A binder for this site on caspase recruitment domain family member 18 (CARD18, from Simiiformes) had a mixed chemical problem to solve. The surface combined an exposed strand edge, helices bearing methionine, leucine and isoleucine, and a scattering of arginines and lysines, so backbone hydrogen bonds, nonpolar packing and charge all had to be accommodated close together. Every structure and binding effect described here was computed, and none was measured.

Target sequence: MPAPARGAMADQLLFKKRRIFIHSVGAGTINALLDCLLEDRVISQEDMNKVRDENDTVMDKARVLIDLVIGKGPEACRKFIRHLCEEDPPLASKMGLRKGKGEGFNLMSKQSLYLEFGCDFFTCLAS

Starting minibinder: SLTMDEIEFSEKTLQEAEIGADEMAKLVREELKGKNAEVYTFIEYKKKKRVYDVFVDIYLEEN

Here is the predicted structure of the unmutated complex.
Amino acid sequence: MPAPARGAMADQLLFKKRRIFIHSVGAGTINALLDCLLEDRVISQEDMNKVRDENDTVMDKARVLIDLVIGKGPEACRKFIRHLCEEDPPLASKMGLRKGKGEGFNLMSKQSLYLEFGCDFFTCLAS
Amino acid sequence: SLTMDEIEFSEKTLQEAEIGADEMAKLVREELKGKNAEVYTFIEYKKKKRVYDVFVDIYLEEN
């Protein structure tokens, strides 16, 4: 397969983690994700009905859902990942998805940079 | 294996959000210099909160 374009990394990530999601997710998380994605307009009511009503097992619902999101593109995938990290942190961690703290590298937040250096760091850089 | 981290913060104006996004991405790219990493920034206006949320997404492939 050709390498994905730069902005398509979220698609690639979800595709690589597809099996873990399908085999690990529970019905409760699927329902929470559906609600979040509908609210964000990532999916339509028709999409939600398809996932819920046209699939008998949790694994089939999960398969349809993740493939639907992947097909909608990288922005949809980013929102899916964000909601998954919020709704089911253990599953997100199992999938190698982490939110919020830059775990895996030693960086400070913007606010911490201001506080630690005692200067208008961003003012100096905002020329 | 491919993993993803996200740094999130908010600013009151678009200009501050753009500056914050650029500077955070610069810091992340320097920290990850030499690694197989991609860094993306996104800005979303949150009408209810009247702020601009900034997201710095970090994809890291380790072999």

In the starting model, the binder's first strand paired with the target backbone at G96, R98 and G100, while its second and third strands lay against the target's helices. Each variant was compared with the parent sequence, meaning the best design up to that point. Residues below belong to the binder unless assigned to the target.

The first variant, F42→H, replaced a second-strand phenylalanine that rested against target R78. It was expected to reduce affinity, and no reliable binding mode emerged. The more polar imidazole may have been a poorer partner for the arginine's long side chain.

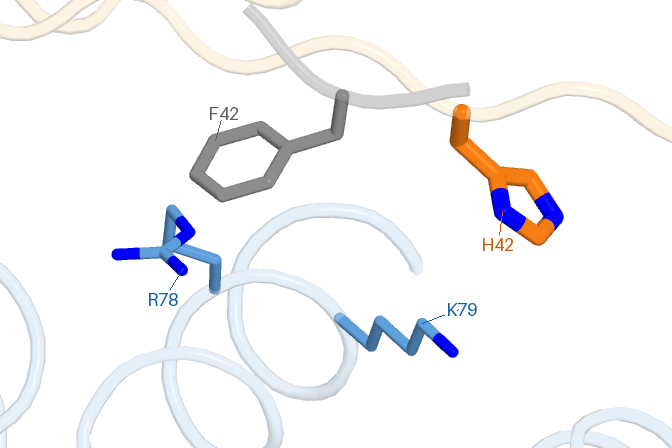
F42→H is shown near target R78 and K79, with the old side chain gray, the new one orange and target residues blue. Throughout, dashed lines are the polar contacts of just the one model drawn; the text goes by what most predictions agree on, which may be fewer bonds.

In E6→R + F9→Y + E31→L, E6 had formed a salt bridge with target R82 and backbone hydrogen bonds with target R98 and G100. F9 had no steady partner, and E31 lay against target F105. The combination was expected to reduce affinity and could not be placed with confidence. An arginine facing target R82 may have been repelled, although that substitution was not tested alone.

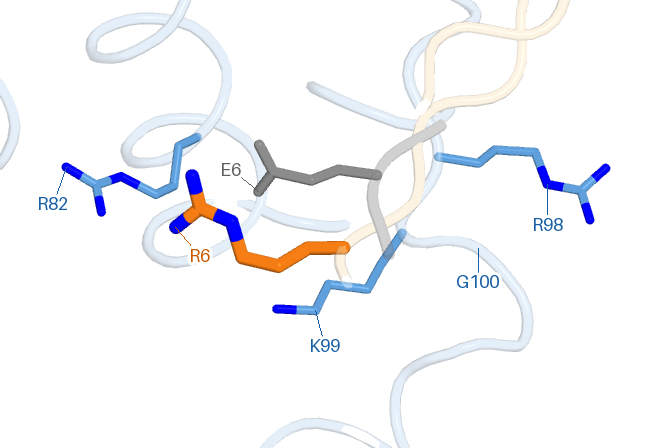
E6→R is shown with target R82, R98, K99 and G100.

T3→Y + E38→D + Y59→M altered all three strands. T3 had touched target G96, E38 target M9, and Y59 target M9, A10 and L13. Reduced affinity was expected, and the geometry of the complex was uncertain. Loss of the aromatic cover over that nonpolar patch was one possible cause.

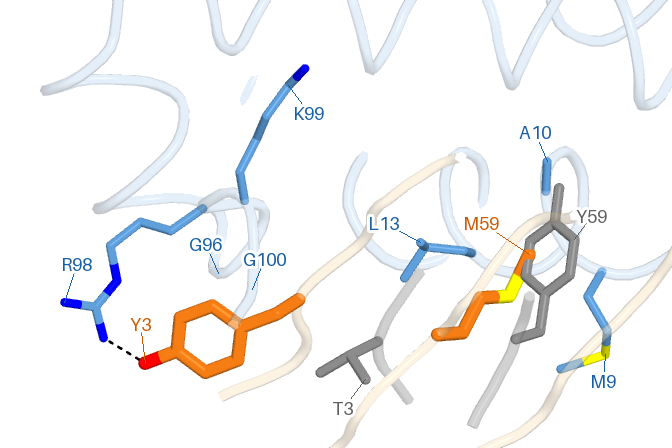
Y59→M and T3→Y are shown with target M9, A10, L13 and G96.

Y40→V + I58→F + Y59→I replaced Y40, which lay on target G7 and M9, along with Y59 on the adjoining patch and I58, which had no regular contact. This variant was also expected to reduce affinity and gave no dependable pose. The shorter, branched side chains perhaps could not reach the surface that the tyrosines had covered.

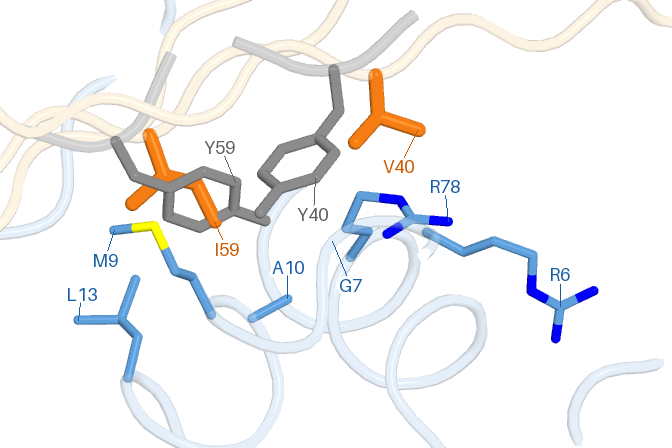
Y59→I and Y40→V are shown with target G7, M9, A10 and L13.

E11→N + I58→M involved two peripheral residues, of which only E11 grazed the target, at K110. The pair was expected to reduce affinity. No convincing complex was obtained, and the original contacts did not explain why.

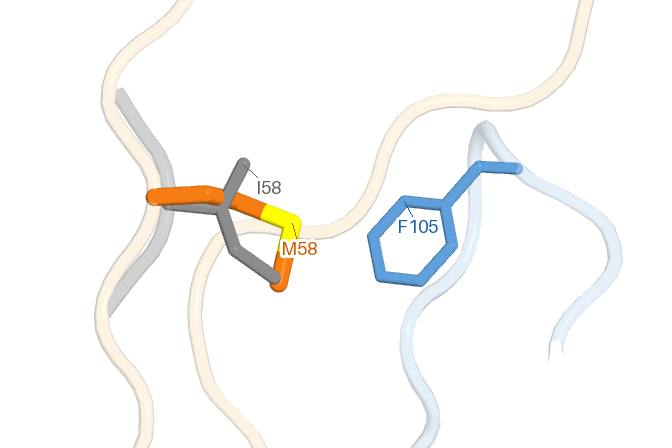
I58→M is overlaid on the parent's pose near target F105.

E6→D + E38→I + F55→Y changed the acid paired with target R82, the glutamate on target M9, and a third-strand phenylalanine that also leaned on target R82. The expected effect was reduced affinity, with the binder's placement unresolved. Aspartate's shorter reach and low strand propensity may have contributed.

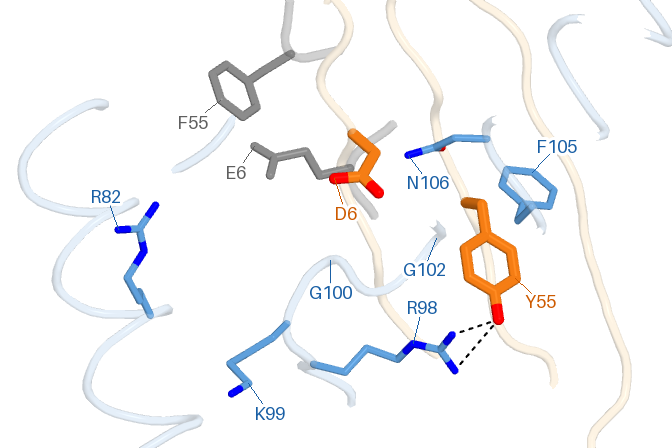
E6→D and F55→Y are shown with target R82, R98, K99 and G100.

D5→T replaced a first-strand aspartate that lay against target R98. This single substitution was expected to enhance affinity greatly, and the variant became the parent sequence. In a shifted pose, T5 touched target R98 and F121, E6 gained a salt bridge to target K99, and E8 packed against that lysine while forming a backbone hydrogen bond with target G100. Threonine favors strand geometry much more than aspartate does, which probably helped extend the pairing.

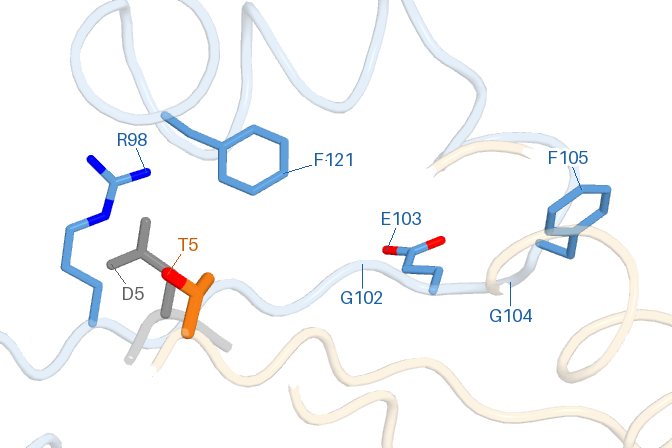
D5→T is shown with target R98, F105 and F121.

In M4→Y + T5→G + N36→Y, M4 had packed against target L13 and I81 while its backbone bonded to target G96 and R98. T5 had touched target R98 and F121, and N36 sat free in a loop. A large reduction in affinity was expected. Y4 kept the methionine's contacts and added target L97, but G5 only brushed the target, Y36 found no partner, and the side-chain contacts of E6 and E8 with target K99 were partly lost. Glycine may have loosened the strand, or tyrosine may have been too bulky at position 4.

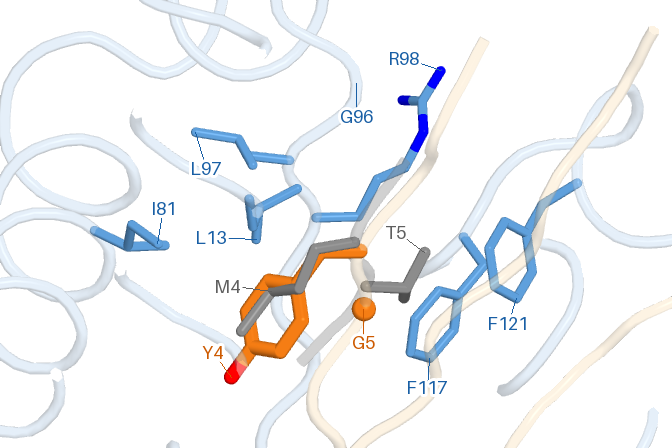
M4→Y and T5→G are shown with target L13, I81, L97, R98 and F121.

T3→H + M4→E changed the threonine beside target G96 and the methionine on target L13 and I81. It was expected to reduce affinity sharply and yielded no trustworthy pose. The likeliest inference was that a carboxylate did not suit those two aliphatic side chains, though H3 could have shared the blame.

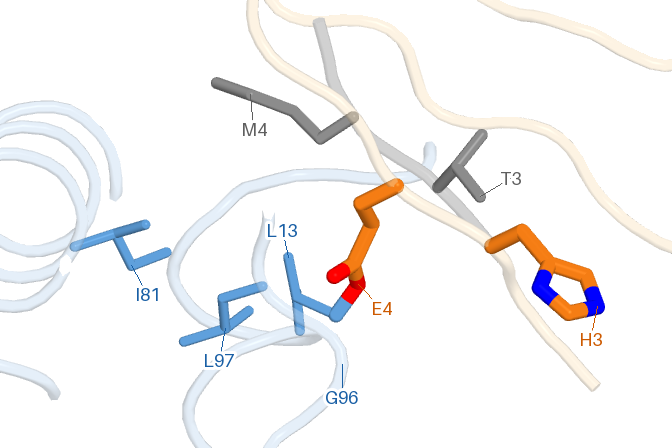
M4→E and T3→H are shown with target L13, I81, G96 and L97.

Before E6→M + E31→Q + F55→E, E6 had salt bridges to target R82 and K99, helical E31 paired with target K110, and F55 rested on target R82. Together the substitutions were expected to enhance affinity, and all three were carried forward. M6 packed along target R82 and kept the backbone bonds, E55 formed salt bridges with target R78 and R82, and Q31 just reached target A126. L27 also met target L113, while E44 lost its bridge to target R82. Positions 6 and 55 had in effect traded roles, plausibly placing the acid where it could serve both arginines.

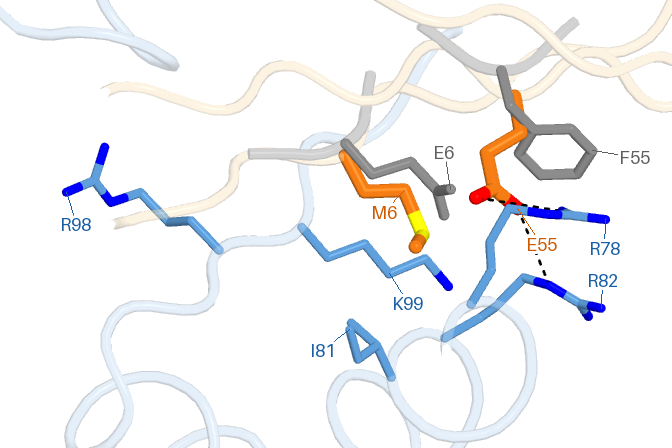
E6→M and F55→E are shown with target R78, R82, R98 and K99.

E8→K + G20→Y + I58→V reversed the charge of E8, which lay against target R82, formed a salt bridge with target K99 and sat near target E86. G20 had skimmed target F105, and I58 had touched target F117. Affinity was expected to be greatly reduced. In the altered pose, K8 paired with target E86 but stood close to target K99, Y20 reached target K110, and V58 lost steady contact. The mostly basic surroundings of position 8 probably suited an acid better.

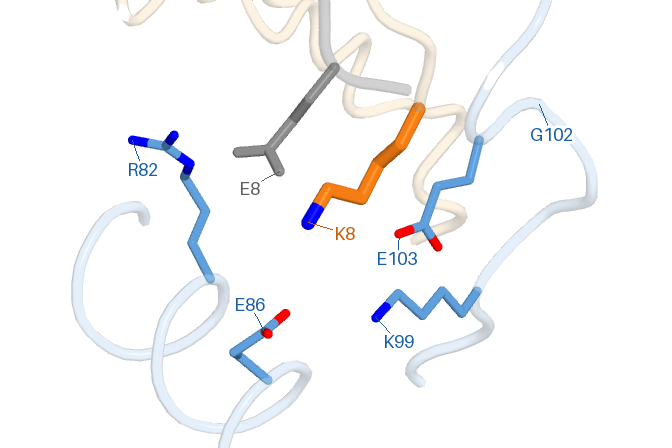
E8→K is shown with target R82, E86 and K99.

E38→I + Y40→E replaced two second-strand residues that both touched target M9. The variant was expected to enhance affinity and became the parent sequence. Both new residues kept that contact, and E40 also lay against target G7 and hydrogen-bonded to its backbone. E8 gained a salt bridge to target R82, although some packing was lost elsewhere, including that of T5 on target R98. A nonpolar partner for the methionine and a new hydrogen bond were both plausible benefits. E38→I had earlier appeared in an unfavorable combination, so its own contribution remained unclear.

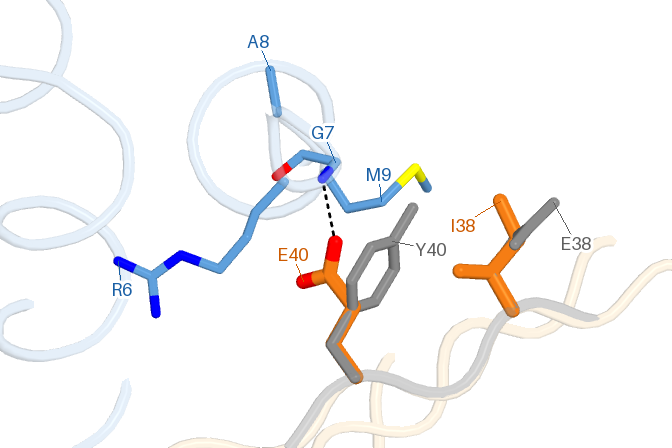
Y40→E and E38→I are shown with target G7, A8 and M9, with the old binder overlaid on the new pose.

In E11→Q + E40→N + Y59→V, E11 had no stable contact, E40 bonded to target G7, and Y59 covered target M9, A10 and L13 while hydrogen-bonding to the alanine's backbone. These substitutions were expected to reduce affinity. Q11 and N40 made only glancing contacts, and V59 reached target M9 alone. The loss of both hydrogen bonds and part of the nonpolar cover was the likely cost.

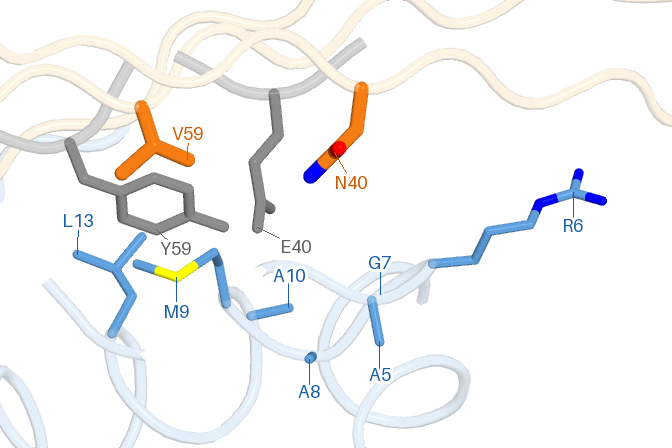
E40→N and Y59→V are shown with target G7, M9, A10 and L13.

T5→Y + F9→M + E55→D changed a threonine that by then only grazed target R98, an unengaged phenylalanine, and the acid bridging target R78 and R82. Affinity was expected to stay about the same, so the parent sequence was retained. The pose moved, with Y5 against target R98, F117 and F121, the new methionine on target F105, and D55 holding both salt bridges. The added packing may have been offset by the loss of the hydrogen bond from E40 to target G7.

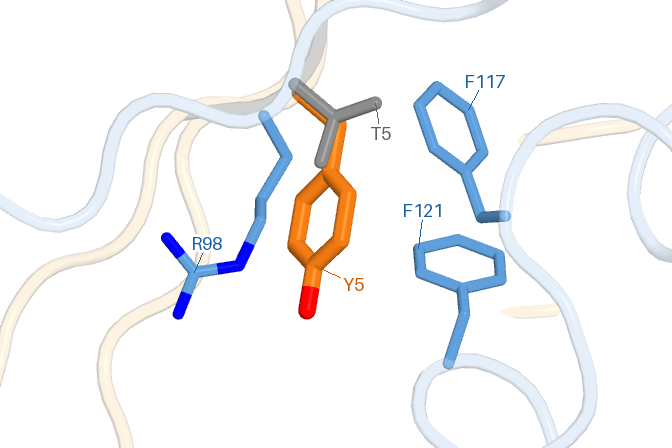
T5→Y is shown with target R98, F117 and F121, with the old binder overlaid on the new pose.

M6→E restored the starting residue where methionine had packed along target R82. On its own, it was expected to reduce affinity substantially, and no reliable pose remained. With E8 and E55 already engaging that arginine, another carboxylate probably crowded the site with negative charge while removing nonpolar contact.

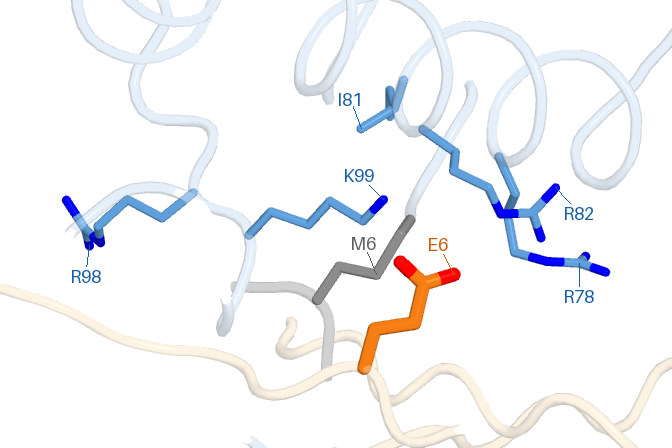
M6→E is overlaid on the parent's pose near target R78, R82 and K99.

D57→V replaced a third-strand aspartate at the fringe of target R78. A reduction in affinity was expected. Valine was equally marginal there, but the binder shifted, gaining contacts at T5 and M6 and losing the packing of E40 against target G7. The contacts offered no clear explanation, though an acid may have helped through longer-range attraction.

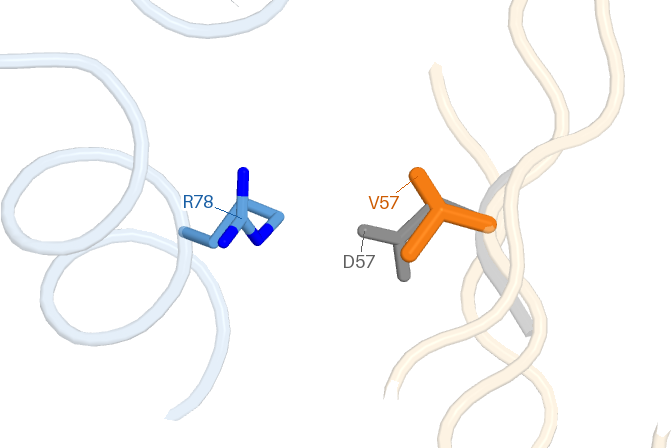
D57→V is shown beside target R78, with the old binder overlaid on the new pose.

M6→P altered the residue whose side chain met target R82 and whose backbone bonded to target R98 and G100. It was expected to reduce affinity severely, leaving the complex poorly defined. Proline lacks an amide hydrogen and distorts strands, so it probably broke the pairing.

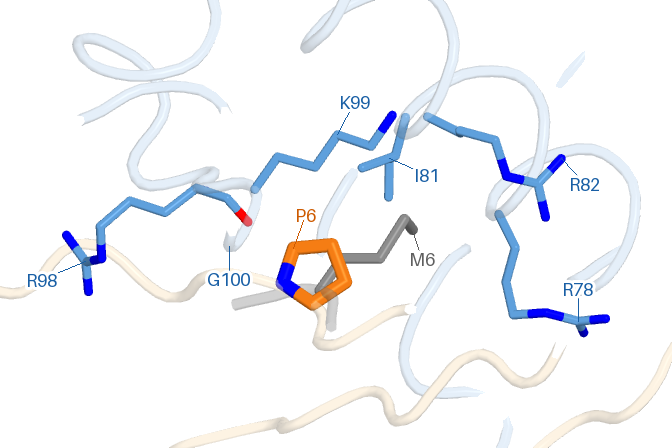
M6→P is overlaid on the parent's pose near target R82, R98 and G100.

In L2→D + M24→I, L2 had rested on target M9 and L13, and helical M24 on target L113. The pair was expected to reduce affinity. As the pose shifted, D2 kept the backbone hydrogen bond to target K17 and formed a salt bridge with target K16, while I24 met target F105. The new ion pair apparently did not repay the lost hydrophobic packing.

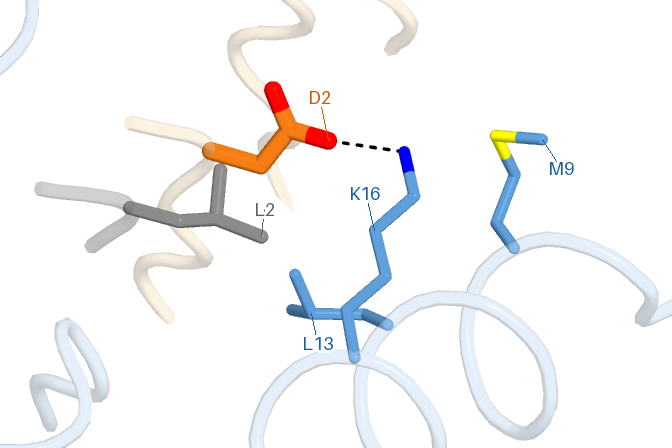
L2→D is shown with target M9, L13 and K16.

M4→Y + F42→H replaced the methionine on target L13 and I81 and the phenylalanine on target R78. Strongly reduced affinity was expected. Both new residues kept those contacts and Y4 added target L97, but the binder moved and T3 left target G96. Tyrosine's bulk may have displaced the strand, although F42→H had been unfavorable alone and could account for part of the loss.

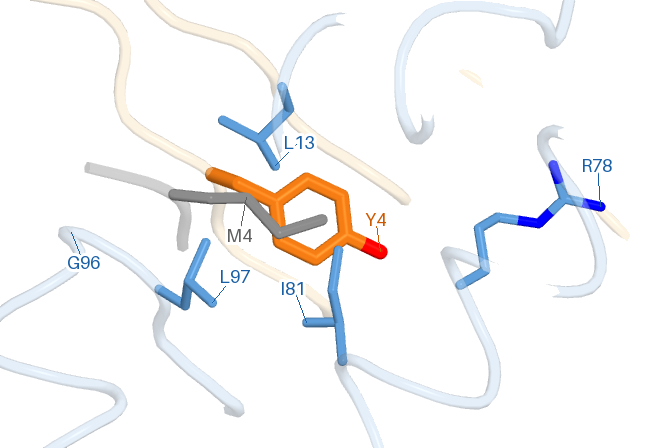
M4→Y is shown with target L13, I81, G96 and L97.

The best design overall carried D5→T + E6→M + E31→Q + E38→I + Y40→E + F55→E. Its interface was modelled with confidence, and these substitutions together were expected to enhance affinity greatly over the start.

Final sequence: SLTMTMIEFSEKTLQEAEIGADEMAKLVREQLKGKNAIVETFIEYKKKKRVYDVEVDIYLEEN

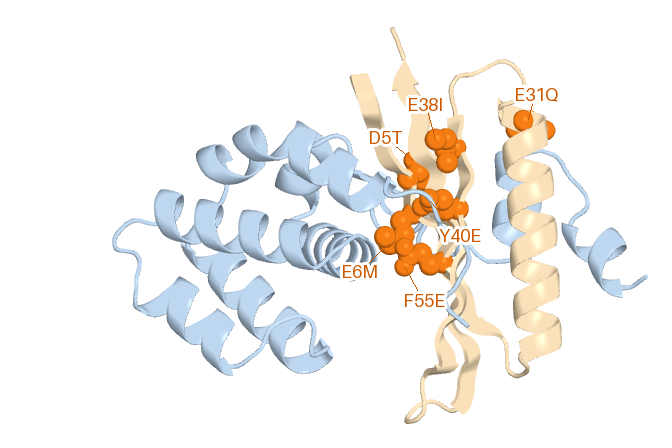
The whole final complex is shown with the target pale blue, the binder pale orange and side chains that differ from the start as orange spheres.

The predictions favored a binder whose first strand paired with target G96, R98 and G100 through positions 4 and 6. Single substitutions supported strand-forming threonine over aspartate at 5, methionine over glutamate or proline at 6 once E55 was present, phenylalanine over histidine at 42, and aspartate over valine at 57.

Evidence from combined substitutions was less direct. It favored nonpolar cover for the target's M9, A10, L13 and I81, supplied by L2, M4, I38 and Y59, with E40 reaching the backbone of target G7. It also favored acids at 8 and 55, facing target R78, R82 and K99. Helix residues M24, L27 and Q31 added contacts around target L113, F117 and F121. The predictions argued against charge at 2 or 4, a bulky ring at 4, glycine or proline in the pairing strand, basic residues at 6 or 8, and smaller side chains in place of Y59.